The starting design is an 89-residue minibinder set against a LytTr DNA-binding domain-containing protein from Spirosomataceae. Every structure and binding outcome here is a computational prediction, not a measurement.

Target: MIQDRRVIHIGARTEVIAQDIILMQAEINYTLLTLTSGPQIVVAYHLGKLQERLLDHQTFIRPNRNTIINLNFVTNYDEECISINDRKIQISRRRKETISLNIENFNKTKAQYLKFEKNKVN

Starting design: MINLLSEEEDKKLRKAFRKEIKKIIKVLKKFGVDPDGDLVISFDKKKKKFKLKFNLKEEGKKIKHLRAIVKDKNVEIEIDEDDIDFLFL

Predicted starting complex, target first:
Amino acid sequence: MIQDRRVIHIGARTEVIAQDIILMQAEINYTLLTLTSGPQIVVAYHLGKLQERLLDHQTFIRPNRNTIINLNFVTNYDEECISINDRKIQISRRRKETISLNIENFNKTKAQYLKFEKNKVN
Amino acid sequence: MINLLSEEEDKKLRKAFRKEIKKIIKVLKKFGVDPDGDLVISFDKKKKKFKLKFNLKEEGKKIKHLRAIVKDKNVEIEIDEDDIDFLFL
């Protein structure tokens, strides 16, 4: 798991830590956050607004217009969808190439991160 | 261990939340809450309570029906799921 300790302000003076976000789902007037623990959280922001706060090109991707996912929790993927356990998130046709590249880059970074942790010297 | 619902459980939950969240947002607008950026809602499934965090446009405004003591613009309350319709009368 790549660590992501960024503090994300989600409104009403409420904060979450980026690595604790599994996924975010757009609704008409709000965004639903699924966290690693605790209840789901509703925030009165558009998904795109929250995306602006998360952009660093490493751990979060937006495979379709309605969903942002944290790549740290992906269990499987193919050309059509991304899986987090039993949940399947469809990849929109226009985004397939970009999403494939983002996953490849994340896996490359994860491999480098794990090598660094293994070789760390005290 | 992540607490992630199945696709069918998620759809059912989102449908249920959409109805209740719509009610909450409609009433909070009457009290001057701008939902775009100043409202956070969570649901405690064990207690069957919604926890609401929001900011008021004006400090010190009384929110009698929410039974909230407003010290400044930041309000936190818990409400029973069954009480939502009665909170804002």

The binder's first strand pairs with the target's backbone at V42 and A44. Its first helix lies across the target's sheet, with charged side chains meeting target E27 and R87. Its N-terminal loop rests on target I22, F73 and I84, and its fourth strand reaches target R13. Replacements always refer to the binder, and the baseline is the best design so far, initially this one.

## Trial 1

Q: L4 rests on target I84 and R87, E7 grazes target R87, and R18 pairs with target E27. If L4F+E7P+R18Q were made, would predicted binding suffer?

A: Yes, badly, with no reliable pose emerging. Proline may disturb the helix, and glutamine cannot form a salt bridge.

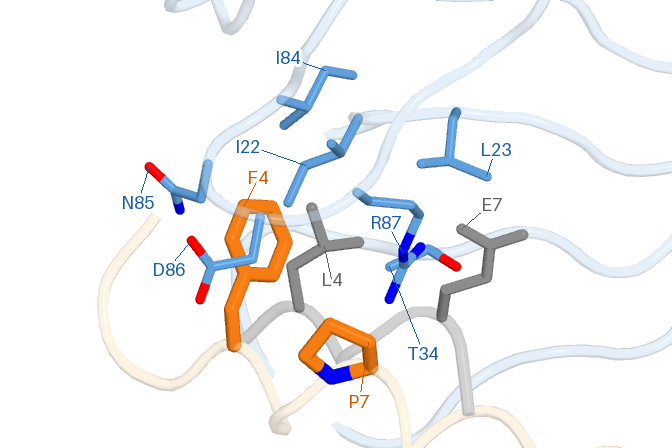
L4F and E7P near target I84 and R87, with old side chains gray, new ones orange and target residues blue. Only one of the repeated predictions is pictured each time, with dashes for its possible hydrogen bonds; the text follows the consensus of the predictions, so the two can differ.

## Trial 2

Q: L39 pairs backbones with target A44, F43 brushes target P39 and Q40, and I24 has no lasting contact. True or false: I24L+L39F+F43Y would cost predicted binding.

A: False; it gains, and becomes the baseline. F39 keeps the pairing and also packs against target A44, so its ring may help cover the strand junction.

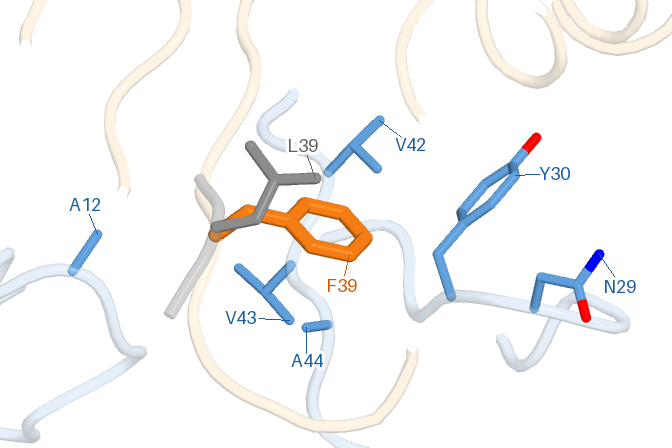
L39F near target Y30, V42 and A44.

## Trial 3

Q: D10 bonds to target Q25 and R87, I41 pairs with and packs against target V42, and N74 hydrogen-bonds to target R13. Is D10E+I41L+N74F a weaker or stronger predicted partner?

A: Much weaker, it appears. L41 keeps only the backbone bond, and F74 lies against target A12 and R13. E10 retains the salt bridge but loses target Q25, perhaps because glutamate is too long.

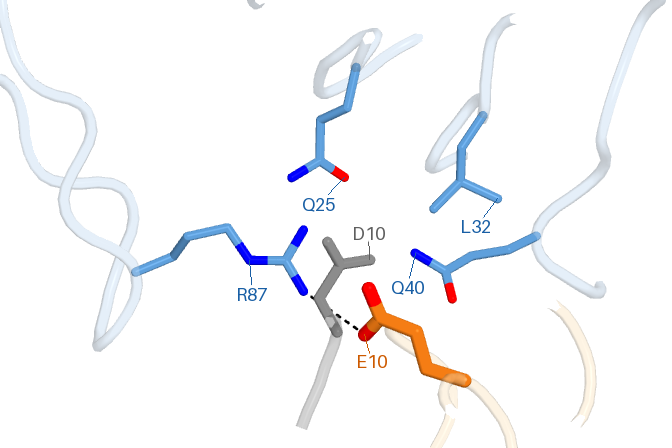
D10E near target Q25, Q40 and R87, with the old binder laid onto the new pose.

## Trial 4

Q: D10 links target Q25 and R87, while N3 and F86 lack stable contacts. Claim: N3K+D10E+F86Y is predicted to outbind the baseline. Agree or disagree?

A: Disagree; it is modelled to bind worse. E10 hydrogen-bonds to target Q40 instead of Q25. The other replacements stay clear of the target, making that switch the likeliest cause.

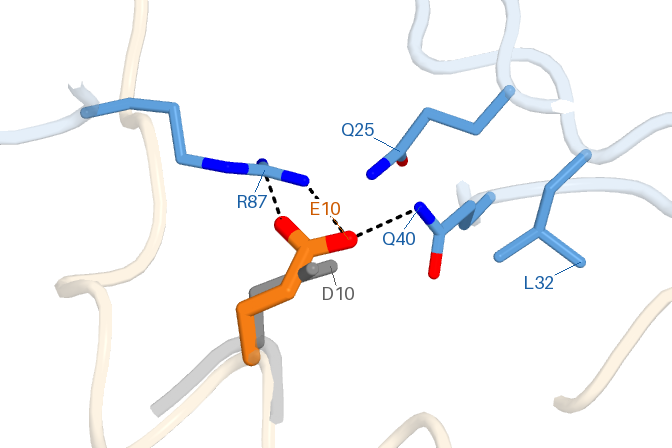
D10E among target Q25, Q40 and R87.

## Trial 5

Q: D10 holds target Q25 and R87, K53 hydrogen-bonds to target T14, and N55 skims target A12 and R13. Does D10E+K53A+N55H weaken predicted binding?

A: Yes, severely, leaving the pose uncertain. Alanine's side chain cannot hydrogen-bond, which may compound the effect of lengthening residue 10.

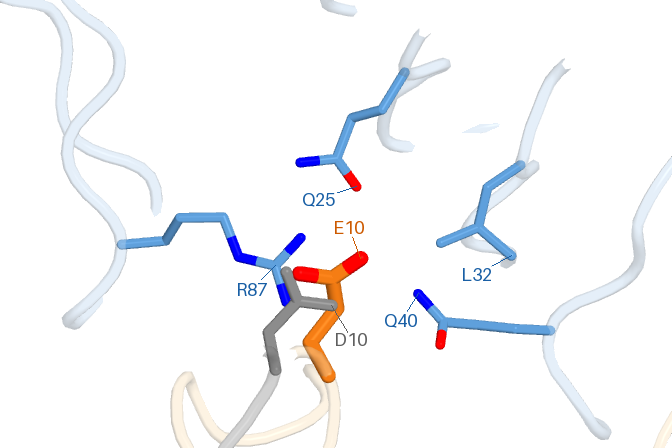
D10E beside target Q25 and R87.

## Trial 6

Q: A16 has no regular target contact, I41 meets target V42, and N74 meets target R13. Would A16L+I41L+N74F strengthen the predicted grip?

A: Yes, and this becomes the baseline. L41 keeps its backbone bond, F74 covers target A12 and R13, and binder N3 now engages target L35, T36 and S37. Trial 3 differs only at positions 10 and 16, which casts suspicion on D10E, although L16 might help indirectly.

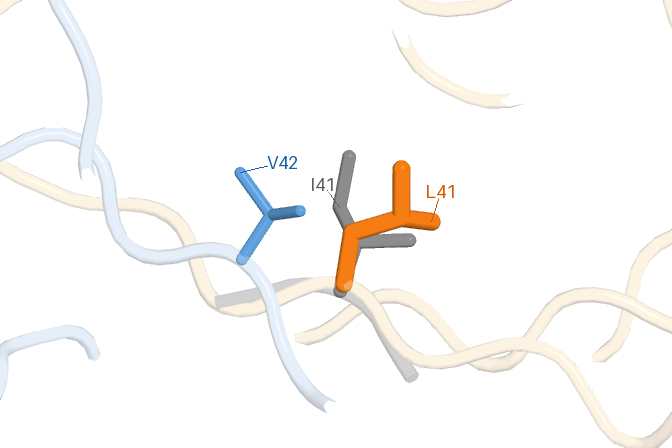
I41L beside target V42.

## Trial 7

Q: D10 and R18 form salt bridges with target R87 and E27 respectively, and F74 covers target A12 and R13. If D10E+R18E+F74Y were made, would predicted binding suffer?

A: Yes, greatly; no dependable pose is found. E18 would put a negative charge opposite target E27, probably turning attraction into repulsion.

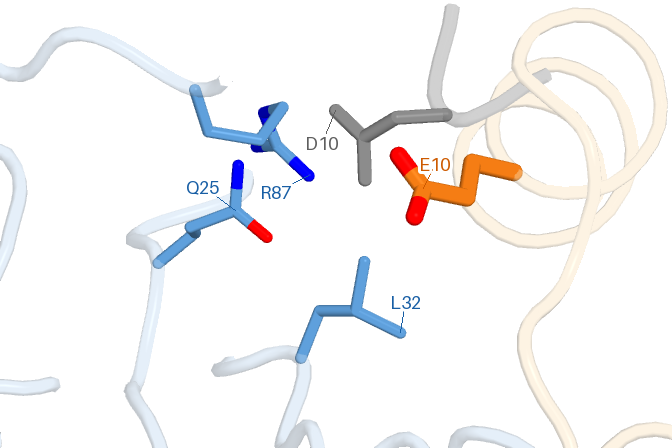
D10E near target Q25 and R87, with the variant laid onto the earlier design's pose.

## Trial 8

Q: L5 touches target Q40 and R87, R14 spans target Q25, E27 and L32, L41 pairs with target V42, and F74 meets target A12 and R13. True or false: L5F+R14L+L41R+F74Y would cost predicted binding.

A: True, heavily, and the binder cannot be placed reliably. Leucine forfeits the salt bridge to target E27, while R41 may bring charge into a hydrophobic region.

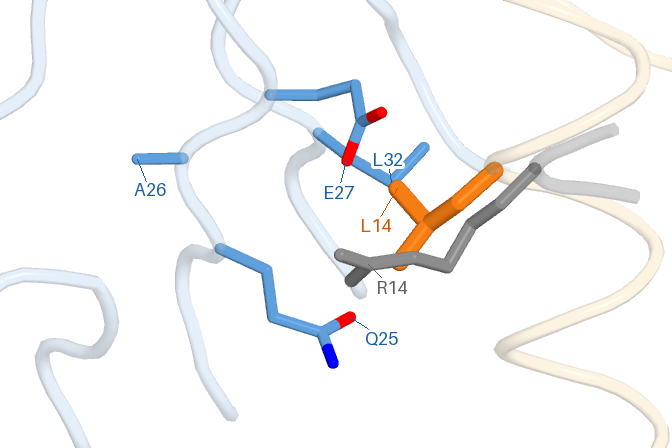
R14L near target Q25, E27 and L32.

## Trial 9

Q: L4 lies on target I84 and R87, V40 lies on target A12 and I41, and P35 has no stable contact. Is L4W+P35F+V40L a weaker or stronger predicted partner?

A: Far weaker, it appears, with no trustworthy pose. Every replacement adds bulk, so crowding is plausible, but there are no contacts to confirm it.

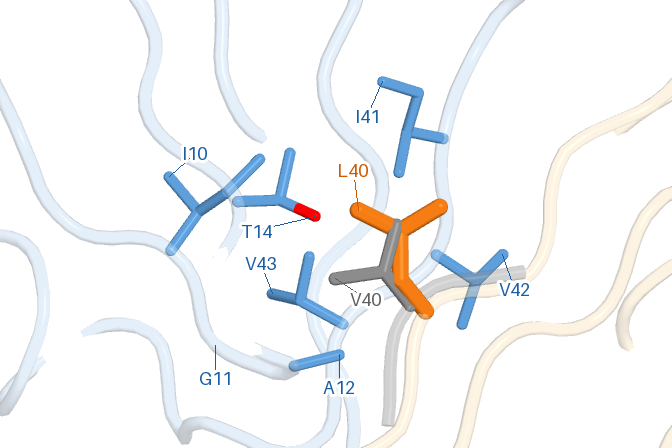
V40L near target A12 and I41.

## Trial 10

Q: I2 contacts target I22, F73 and N85, S42 contacts target I41, and F31 and I77 lack lasting contacts. Claim: I2V+F31H+S42A+I77V is predicted to outbind the baseline. Agree or disagree?

A: Agree; it is modelled to bind better and carries forward. V2 lets go of the target, but A42 settles on target P39 and binder Y43 gains a backbone bond with target Q40. Longer strand pairing may explain the gain, though no replacement is isolated.

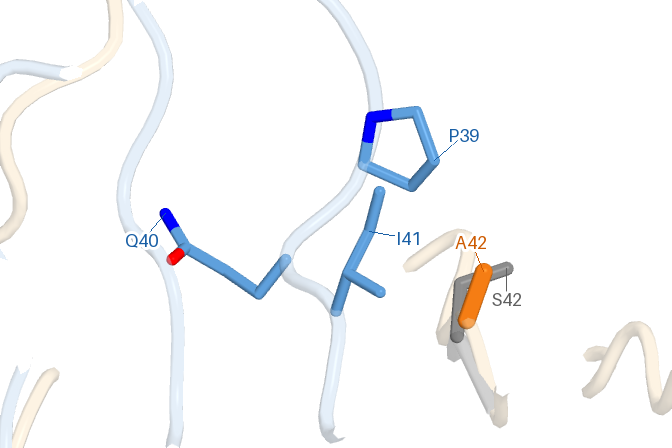
S42A beside target P39, Q40 and I41.

## Trial 11

Q: L13 touches target Q40, F17 covers target L32, Q40 and V42, V40 meets target I10 and A12, and F74 meets target A12 and R13. Does L13H+F17L+V40I+F74D weaken predicted binding?

A: Yes, sharply. H13 hydrogen-bonds to target Q40, I40 packs more widely and D74 forms a salt bridge with target R13, yet L17 reaches only target L32. Lost aromatic coverage may outweigh the new contacts.

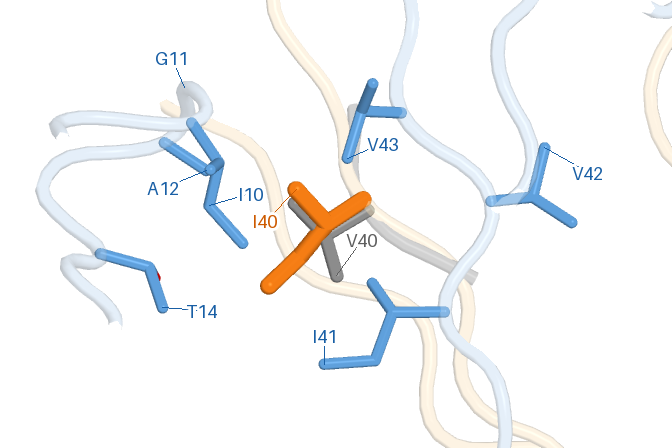
V40I near target I10, A12 and T14.

## Trial 12

Q: N3 hydrogen-bonds to the target backbone at L35 and G38, D10 holds target Q25 and R87, and I25 grazes target Y30. Would N3K+D10E+I25K strengthen the predicted grip?

A: No, it weakens it greatly, and no pose is convincing. Lysine and glutamate probably overshoot sites that suit short polar side chains.

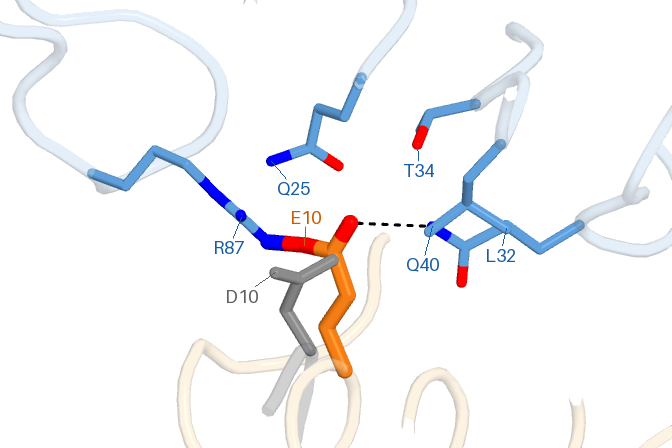
D10E near target Q25, T34 and R87.

## Trial 13

Q: N3 grips the target's L35–G38 stretch, A42 touches target P39, N55 bonds to target R13, and F74 covers target A12 and R13. If N3K+A42S+N55P+F74Y were made, would predicted binding suffer?

A: Yes, it would. S42 and P55 still touch the target, but K3 and Y74 disengage, and binder Y43 loses its backbone bond. The interface seems to loosen in several places.

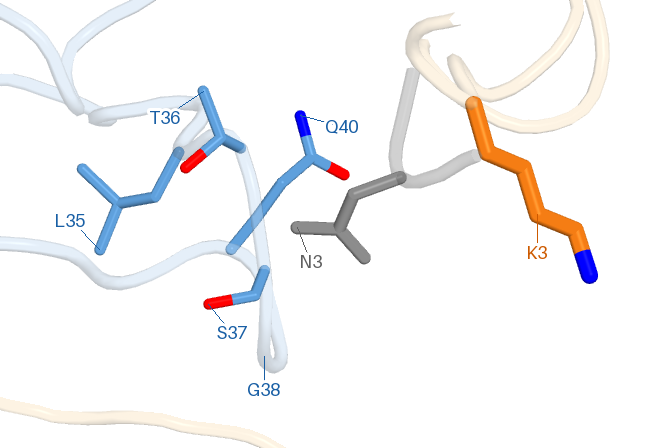
N3K beside target L35, T36, S37 and G38.

## Trial 14

Q: L13 rests on target Q40, I21 rests on target Y30 and V42, and D85 makes no consistent contact. True or false: L13V+I21L+D85I would cost predicted binding.

A: True, and the loss is large. V13 scarcely reaches target Q40, and L21 keeps target Y30 but loses V42. Side-chain shape probably matters here as well as hydrophobicity.

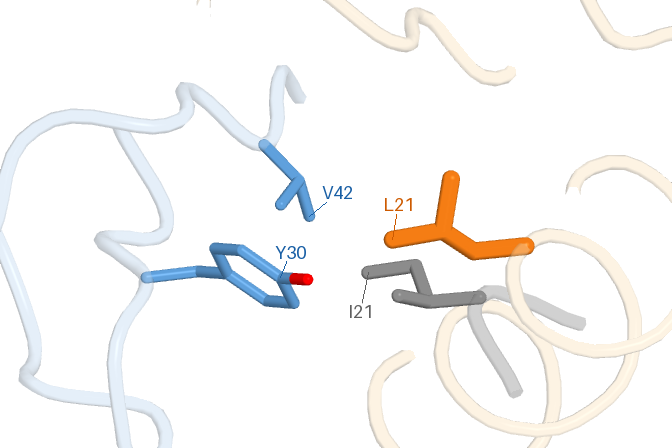
I21L beside target Y30 and V42.

## Trial 15

Q: N3 holds the target's L35–G38 stretch, F39 covers target Y30 and A44, A42 meets target P39, and L87 has no stable contact. Is N3K+F39L+A42S+L87I a weaker or stronger predicted partner?

A: Much weaker, it appears. K3 disengages, L39 keeps only its backbone bond, and S42 shifts to target I41. Binder D10 also loses target Q25. The result fits a useful role for the ring at 39, without isolating it.

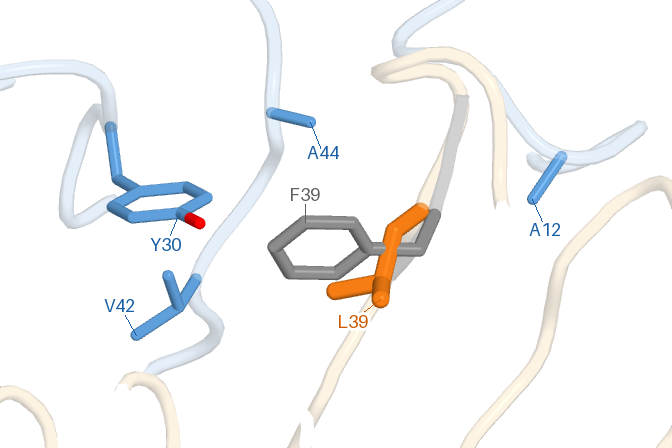
F39L near target Y30 and A44.

## Trial 16

Q: M1 lies on target I22, F73 and I84, R14 bonds to target A26 and E27, and F74 covers target A12 and R13. Claim: M1R+R14K+F74Q is predicted to outbind the baseline. Agree or disagree?

A: Disagree; it is modelled to bind far worse. R1 leaves the hydrophobic patch, and Q74 trades packing for a hydrogen bond to target A12. K14 keeps the salt bridge but misses the backbone of target A26, suggesting that charge alone cannot replace arginine.

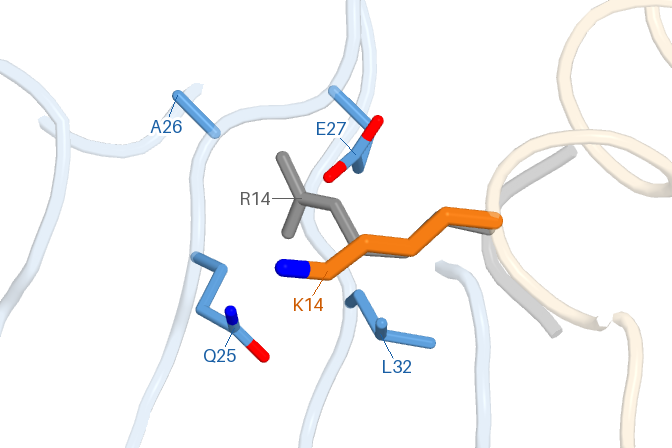
R14K beside target Q25, A26 and E27.

## Trial 17

Q: L4 contacts target I84 and R87, I21 contacts target Y30 and V42, and K71 brushes target R13. Does L4R+I21Y+K71H weaken predicted binding?

A: Yes, drastically, with the placement unresolved. R4 may be repelled by target R87, and tyrosine may be too large at 21.

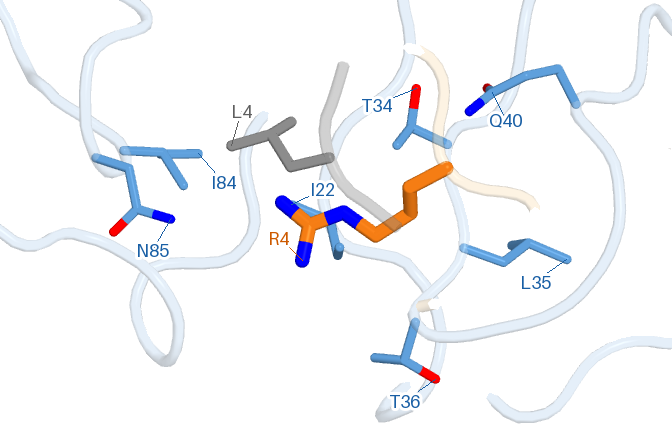
L4R near target I22 and I84, with the variant laid onto the earlier design's pose.

## Trial 18

Q: R18 pairs with target E27, N55 bonds to target R13, and F74 covers target A12 and R13. Would R18T+N55S+F74P strengthen the predicted grip?

A: No, it weakens it considerably. T18 and S55 only skim the target, and P74 touches target R13 alone. The shorter side chains probably cannot bridge the gaps.

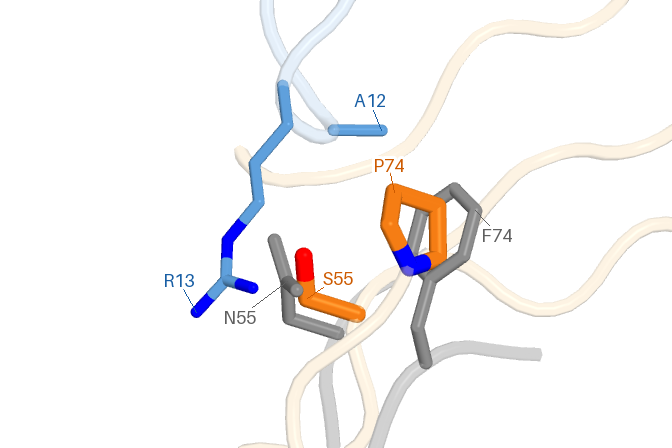
F74P and N55S near target A12 and R13.

## Trial 19

Q: M1 covers target I22, F73 and I84, R14 bonds to target A26 and E27, and F17 covers target L32, Q40 and V42. If M1W+R14N+F17H were made, would predicted binding suffer?

A: Yes, severely. W1 extends to target T75 and N85, but N14 and H17 hardly reach the target. Extra terminal packing apparently cannot offset a loosened helix.

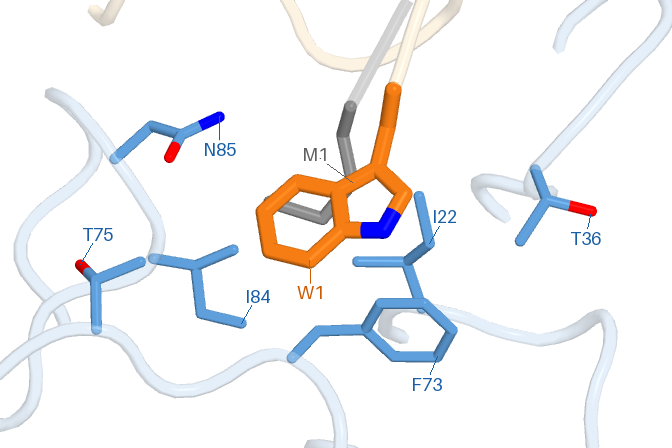
M1W near target I22, F73, T75 and I84.

## What the target wants

The best design comes from trial 10 and carries I2V+A16L+I24L+F31H+L39F+I41L+S42A+F43Y+N74F+I77V. It is predicted to bind far better than the start, with a confidently modelled interface.

Final design: MVNLLSEEEDKKLRKLFRKEIKKLIKVLKKHGVDPDGDFVLAYDKKKKKFKLKFNLKEEGKKIKHLRAIVKDKFVEVEIDEDDIDFLFL

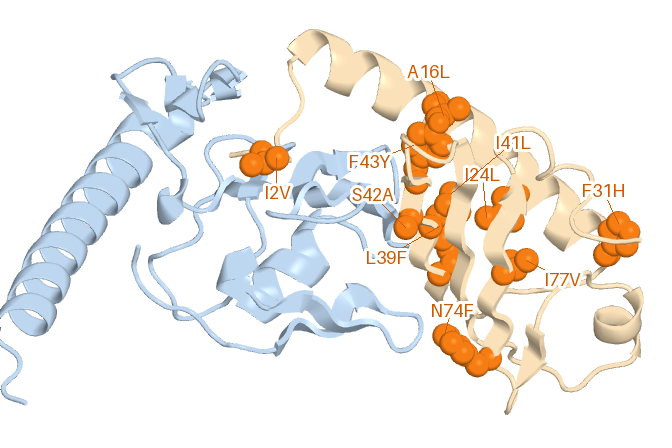
The final complex, with the target pale blue, the binder pale orange and side chains that differ from the start as orange spheres.

Replacements always come in groups, so individual preferences remain inferences. The predictions favor a binder strand whose F39, L41 and Y43 pair backbones with target A44, V42 and Q40, with a small alanine at 42 against target P39.

On the helix, they favor hydrophobic L13, F17 and I21 over target Y30, L32, Q40 and V42, alongside matched charges: short, acidic D10 for target Q25 and R87, and arginines at 14 and 18 for target E27.

At the edges, they favor binder M1 and L4 on the hydrophobic patch around target I84, N3 bonding to the backbone at target L35 and G38, and F74 over target A12 and R13.

They disfavor glutamate at 10, lysine at 3, bulkier or charged residues at 4, and giving up either helix arginine or the phenylalanines at 17, 39 and 74.